User: A phenylalanine on one of the target's strands lies beneath the long CDR3 loop of this nanobody. The target is a DRBM domain-containing protein from Trifolieae, possibly just one domain of it.

Target sequence: MYKAQLQELCQRQMWNLPKYSTQQNGGLPHNPSFKASVVVNGVTFITSDAFKTTKEAQNQAALVAFTNLSSSPPSGTLSLHVFALFP

Starting nanobody: QVQLQESGGGTVQPGGSLKLSCSAAPEYSSRLNATGWFRQAPGQEREFVAGILWRNGDTYYADSVKGRFTISRDNAMNAVYLQMNSVKAEDTAVYYCAASRRNVIITTGRMYDYWGQGTQVTVSS

Predicted starting complex, target first:
């Protein structure tokens, strides 16, 4: 879902495909927890959300990256790459 | 308008240590979820140094500082610190803290809502 939307965004922008990194979070062997980060056009997005599977963690990282890249930048800053997504 | 205040900058010898602090005005502190440290040397773009998520303490570091710098947060004092160890000449820069209402560390400064005025760190022999 969001992984596909983020990939489509990268293809439209002619960026490298998103690169995910997943780490097992915590030391609870009977209740594993995964977190993911994603790199889009040299920008890394790291979330705090933890999930029971790597697939869920990556989808959340994609959601966070896509939402932040699709919104206006914070007041007082401007990224031409981010704004190019929404002329 | 000033939302964040850095302190702790100064001159340090190569191999030395320095600790930077970042505090938020009380009216903003309950809204913040992430803090990042950025730095800018003369003639260069601002670059990410380290970030921390407030809720769970997760951290992330630029490769150039990994193993030498430690970011931490004191929940009671609403302060974020950057402990700089084994400093090098290349660490000379103005250091800025930035904060966001988003619960995510982002390695570009363009995504942060609140900024400090900066504190100078100079590494010289």
């Amino acid at each position: 879902m969001y992984k596909a939307q983020l990939q489509e965004l990268c293809q439209r922008q002619m960026w490298n495909l998103p690169k995910y990194s997943t780490q097992q979070n915590g030391g609870l062997p009977h209740n594993p927890s995964f977190k993911a980060s994603v790199v889009v056009n040299g920008v890394t997005f790291i979330t705090s959300d933890a999930f029971k599977t790597t697939k869920e963690a990556q989808n959340q990282a994609a959601l966070v990256a896509f939402t932040n890249l699709s919104s206006s930048p914070p007041s007082g800053t401007l990224s031409l790459h981010v704004f190019a997504l929404f002329p | 308008q000033v939302q964040l205040q850095e302190s702790g900058g100064g001159t340090v010898q190569p191999g030395g240590s320095l600790k930077l602090s970042c505090s938020a005005a009380p009216e903003y502190s309950s809204r913040l979820n992430a803090t990042g440290w950025f730095r800018q040397a003369p003639g260069q773009e601002r670059e990410f140094v380290a970030g921390i998520l407030w809720r769970n303490g997760d951290t992330y570091y630029a490769d150039s500082v990994k193993g030498r710098f430690t970011i931490s947060r004191d929940n009671a004092m609403n302060a974020v610190y950057l402990q700089m160890n084994s400093v090098k000449a290349e660490d000379t820069a103005v250091y800025y803290c930035a904060a966001s209402r988003r619960n995510v560390i982002i390695t570009t400064g363009r995504m942060y809502d609140y900024w400090g005025q900066g504190t100078q760190v100079t590494v010289s022999s």

How do the two fit together?

Expert: The structures and binding effects here all come from computation, and none is measured. Numbering runs sequentially along each chain, with no antibody scheme.

That phenylalanine is the target's F45, and the binder's V104 and I106 rest on it. Beside them, the binder's I105 and T107 form backbone hydrogen bonds with target I46 and T44, pairing like neighboring strands in a sheet. In CDR2, binder D58 makes a salt bridge with target K35. Each design is compared with the parent sequence, meaning the best one so far.

User: What happens with the binder mutations T107A and D113E? T107 rests on target T44 and bonds to its backbone through both main chain and hydroxyl, while D113 touches target P74.

Expert: The pair gives a predicted loss, so the parent sequence stays. A107 keeps the main-chain bond and touches target T44 and I46, but has no hydroxyl, and E113 finds no stable partner. The binder also shifts, trading contacts elsewhere. The missing hydroxyl may matter, though either mutation could be responsible.

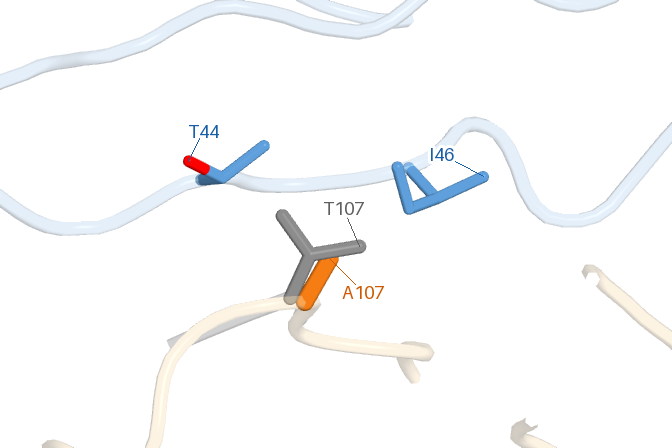
T107A near target T44 and I46, with the old binder laid onto the new pose, the old side chain gray, the new one orange and target residues blue. Here and below, any dashes link polar atoms that lie close in one sampled model; the description keeps to bonds found in a majority of the models.

User: And M111F, where the CDR3 methionine lies against target N68?

Expert: This design is predicted to bind more tightly and becomes the parent sequence. F111 still lies against N68, on a target helix, while binder L53 loses touch with target T47. The contacts alone don't explain the gain, but a broad, rigid ring may cover this surface better than a flexible chain.

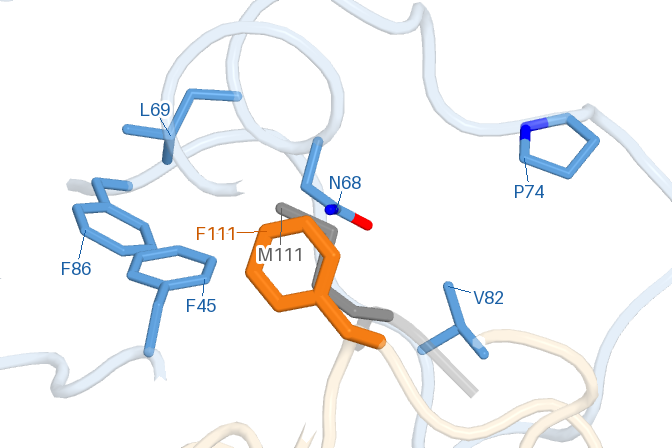
M111F among target F45, N68, L69 and F86.

User: What about T107R alone, replacing the threonine bonded to target T44?

Expert: A large predicted loss follows, and the mutation is dropped. The binder has no reliable placement, so new contacts can't be read. Arginine probably lacks room beside the paired strands and cannot reproduce threonine's short hydroxyl bond.

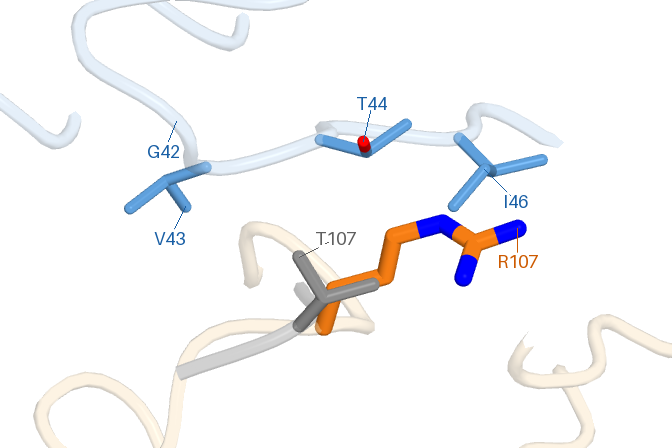
T107R laid onto the earlier design's pose, near target V43, T44 and I46.

User: Suppose V104M comes with R110H. In the parent sequence, V104 sits against target F45, I46 and V64, and R110 against target L85.

Expert: That design is predicted to bind much more weakly, and neither mutation is kept. M104 retains only target V64, and H110 touches target F86 instead of L85. Compact valine may fit between strand and helix better than methionine, although the histidine could share the blame.

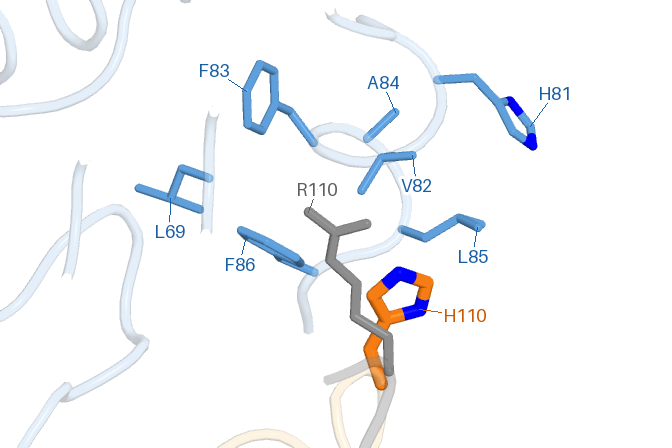
R110H near target F83, L85 and F86.

User: How do R102T and T107I fare? R102 hydrogen-bonds to target N68, and T107 to target T44.

Expert: Together they bring a large predicted loss and are discarded. No dependable complex emerges. Threonine may be too short to reach target N68, and isoleucine has no hydroxyl to offer T44, but their effects can't be separated.

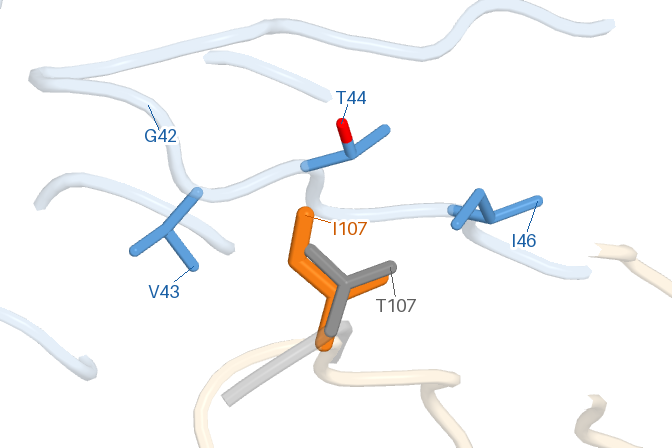
T107I laid onto the earlier design's pose, beside target V43, T44 and I46.

User: I105 lies against target I46 and pairs with its backbone. What does I105P do?

Expert: The predicted loss is large, leaving the parent sequence in place. The binder's position becomes uncertain. Proline lacks the backbone NH used in strand pairing and restricts the chain's shape, which likely disrupts this stretch of CDR3.

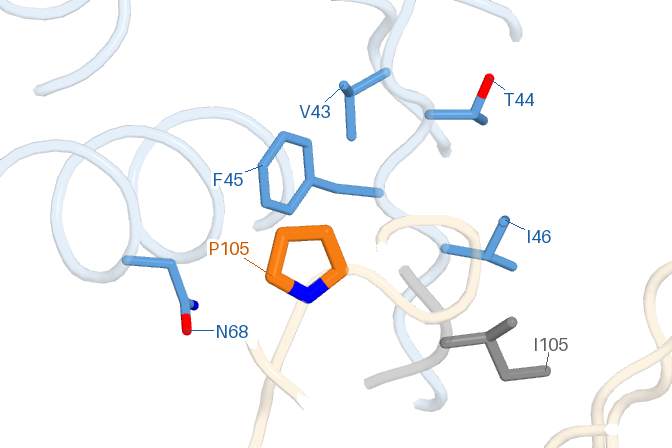
I105P laid onto the earlier design's pose, near target T44, F45 and I46.

User: What of L53Y with G109L? L53, in CDR2, touches target S48, while G109 has no lasting contact.

Expert: Much weaker binding is predicted, so both are set aside. There is no trustworthy structure to inspect. Tyrosine's hydroxyl might be awkward to accommodate, or CDR3 might need glycine's flexibility to turn.

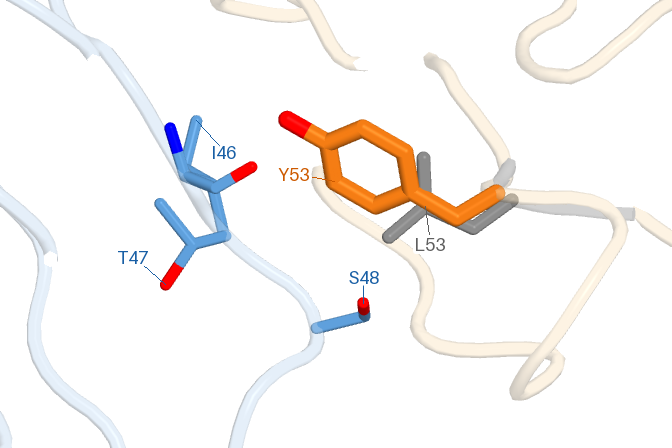
L53Y laid onto the earlier design's pose, near target I46, T47 and S48.

User: And I106N, at a residue resting on target F45?

Expert: It is predicted to bind far more weakly and isn't carried forward. The model cannot settle on a binding arrangement. A polar amide is probably a poor replacement for a hydrocarbon side chain covering an aromatic ring.

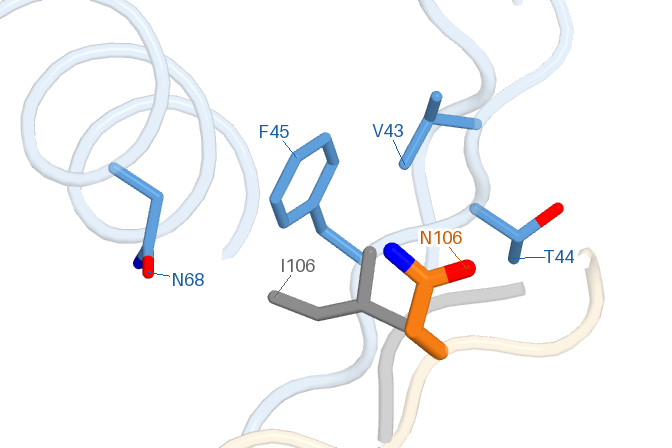
I106N near target V43, F45 and N68.

User: What if I105L is combined with F111M, restoring the methionine? I105 pairs with target I46, and F111 lies against target N68.

Expert: The result is a large predicted loss, and the parent sequence stands. L105 keeps both the backbone bond and the contact with target I46, while M111 only grazes N68. The reversal presumably gives up the earlier gain. Since this loss is bigger, leucine may also hurt, perhaps because it favors a strand shape less than isoleucine does.

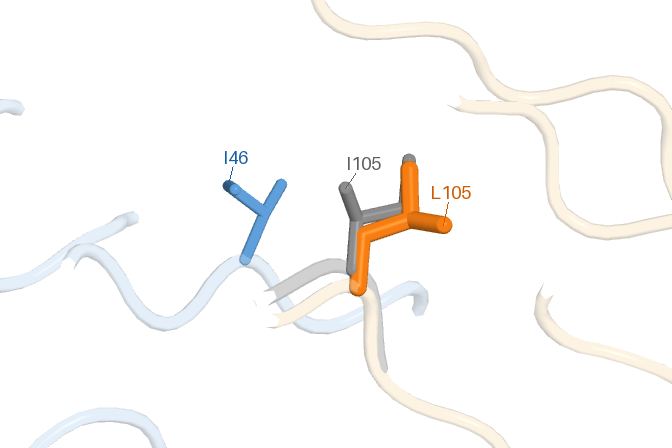
I105L beside target I46.

User: How about Y60I and Y112L? Y60, in CDR2, leans on target I46, whereas Y112 just brushes target V82.

Expert: The design is expected to bind much more weakly, so both tyrosines stay. Its docking is too uncertain to show contacts. The binder's Y60 ring may help cover target I46, and Y112 may support CDR3 itself.

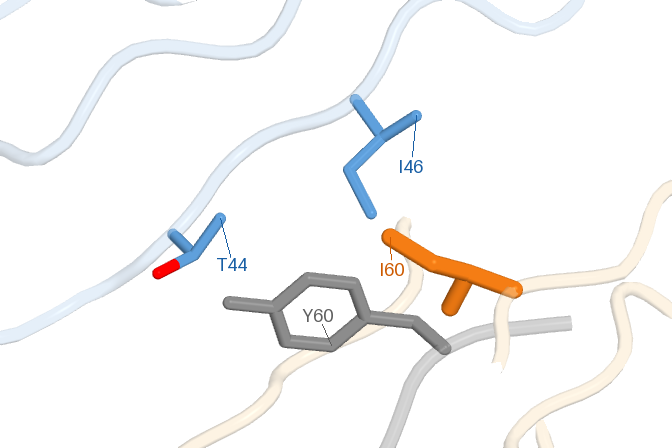
Y60I near target T44 and I46.

User: Valine is shaped like threonine. What happens with T107V and G109K, given that T107 bonds to target T44 and G109 has no regular partner?

Expert: This is a large predicted loss, and neither mutation is adopted. No convincing pose appears. Valine lacks the hydroxyl, which fits the other results at binder position 107, but replacing the glycine could also distort the loop.

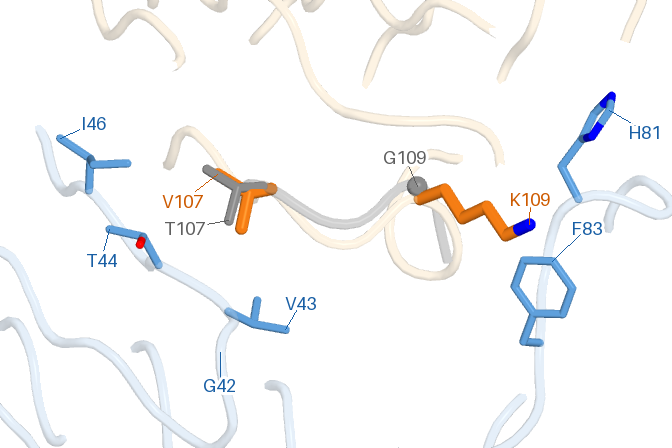
T107V and G109K laid onto the earlier design's pose, near target T44, I46, H81 and F83.

User: What do L53F and N103D do? L53 touches target S48, and N103 hydrogen-bonds to that same serine.

Expert: They yield a predicted gain, and both enter the parent sequence. F53 spreads across target I46, T47 and S48. D103 keeps the bond to S48, though it sits close to the like charge of target D49. Binder R55 now bonds to S48 and forms a salt bridge with D49, while binder V104 loses target I46.

Wider coverage and the salt bridge may outweigh the repulsion, but neither mutation can be credited alone. Since a ring is accepted here, the earlier trouble with L53Y may lie in its hydroxyl or in the accompanying G109L.

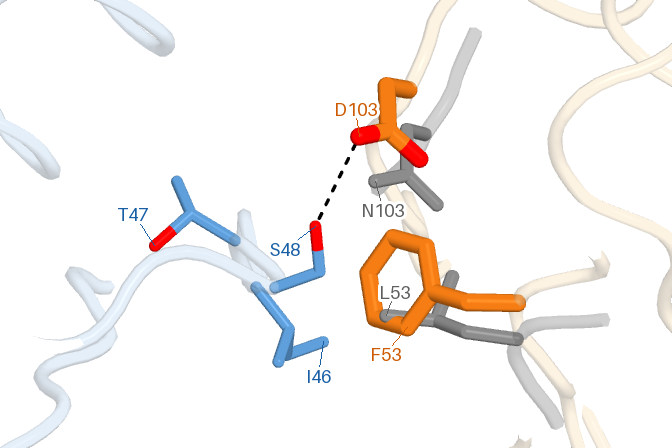
L53F and N103D beside target I46, T47 and S48.

User: And N33K with I106V? N33, in CDR1, makes no consistent contact, and I106 now touches target F45 and N68.

Expert: Tighter binding is predicted, making this design the parent sequence. K33 likewise has no stable partner. V106 stays on target F45 but leaves N68, and binder F111 now reaches F45 too. The smaller, still nonpolar valine may make room for that ring, although an indirect effect of the lysine remains possible.

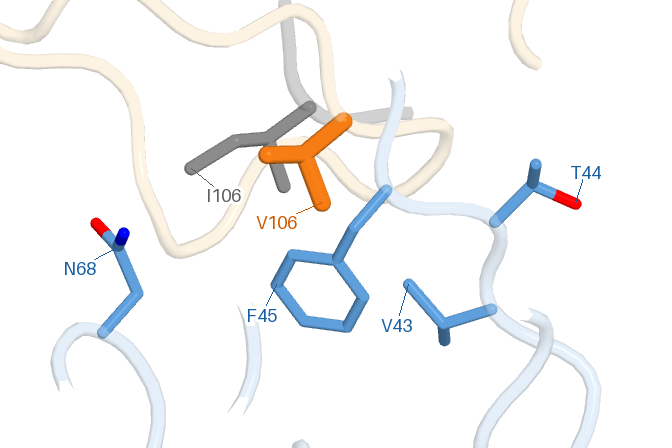
I106V near target V43, F45 and N68.

User: What about I105V and F111Y? I105 pairs with and rests on target I46, while F111 touches target F45, N68 and F86.

Expert: The design is predicted to bind more weakly, so the parent sequence holds. V105 keeps the same contacts, and Y111 retains target F45 and N68 but loses F86. The added hydroxyl may suit this largely nonpolar patch poorly, or valine may cover less of target I46.

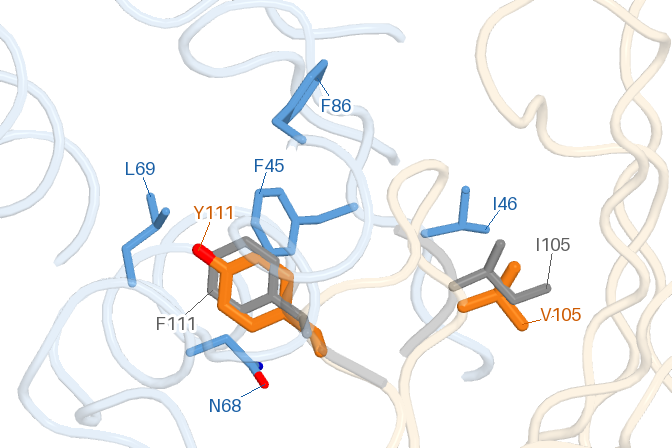
F111Y and I105V near target F45, I46, N68 and F86.

User: What does I105H do by itself, at the same residue paired with target I46?

Expert: It causes a large predicted loss and is not kept. H105 still bonds to and touches target I46, but binder V104 comes away from target F45. The backbone bond is evidently not enough: a flat, polar ring probably fits against I46 less well and unsettles its neighbor.

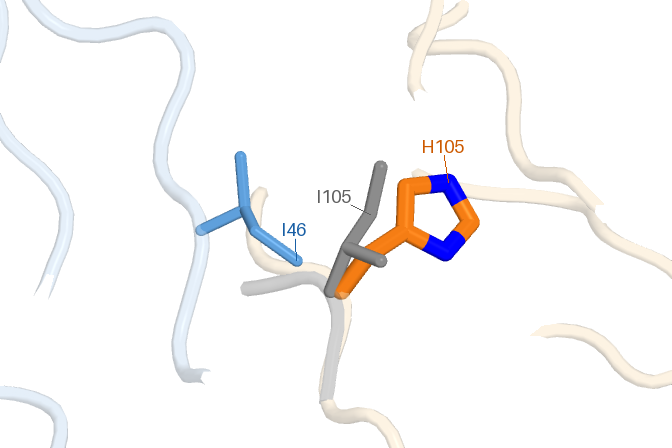
I105H beside target I46.

User: And Y60L with Y112N? Y60 leans on target I46, and Y112 now only skims target P74.

Expert: Predicted binding is much weaker, and the parent sequence is unchanged. The binder again lacks a credible placement. This echoes the earlier replacement of both tyrosines, suggesting that at least one matters without showing which.

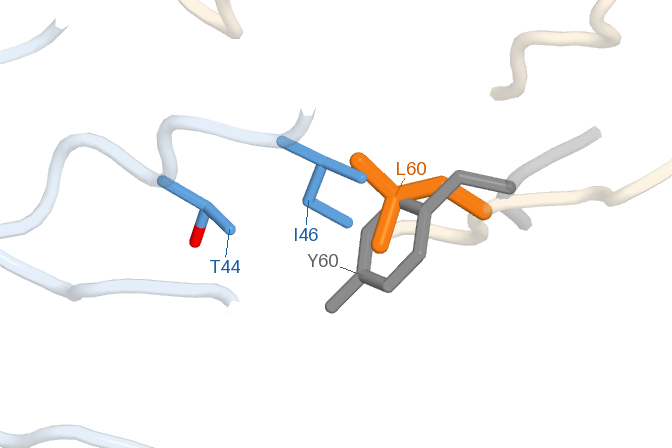
Y60L near target T44 and I46.

User: Which design comes out best overall?

Expert: It is the one carrying N33K, L53F, N103D, I106V and M111F. It is predicted to bind much more tightly than the starting nanobody, with a confidently modelled interface.

Final sequence: QVQLQESGGGTVQPGGSLKLSCSAAPEYSSRLKATGWFRQAPGQEREFVAGIFWRNGDTYYADSVKGRFTISRDNAMNAVYLQMNSVKAEDTAVYYCAASRRDVIVTTGRFYDYWGQGTQVTVSS

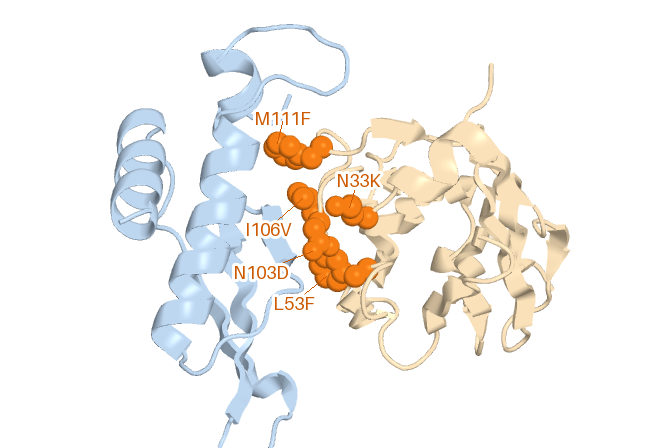
The whole final complex, with the target pale blue, the binder pale orange and side chains that differ from the start as orange spheres.

User: So what does this target want from a binder?

Expert: The predictions favor a CDR3 that pairs with the target strand from T44 to I46. On the binder, that means a small, hydroxyl-bearing threonine at 107 and a nonpolar, branched isoleucine at 105. Compact hydrophobic residues at 104 and 106 cover target F45, and phenylalanine at 111 spans target F45, N68 and F86.

Around that core, the favored design sets binder F53 and Y60 against target I46. Binder R55 and D58 form salt bridges with target D49 and K35, and binder R102 hydrogen-bonds to target N68 and S71.

The predictions most clearly disfavor proline or histidine at binder position 105, asparagine at 106 and arginine at 107. With less certainty, because the mutations come in pairs, they also argue against lengthening V104, replacing G109, adding a hydroxyl to F111, or removing the tyrosines at 60 and 112 together.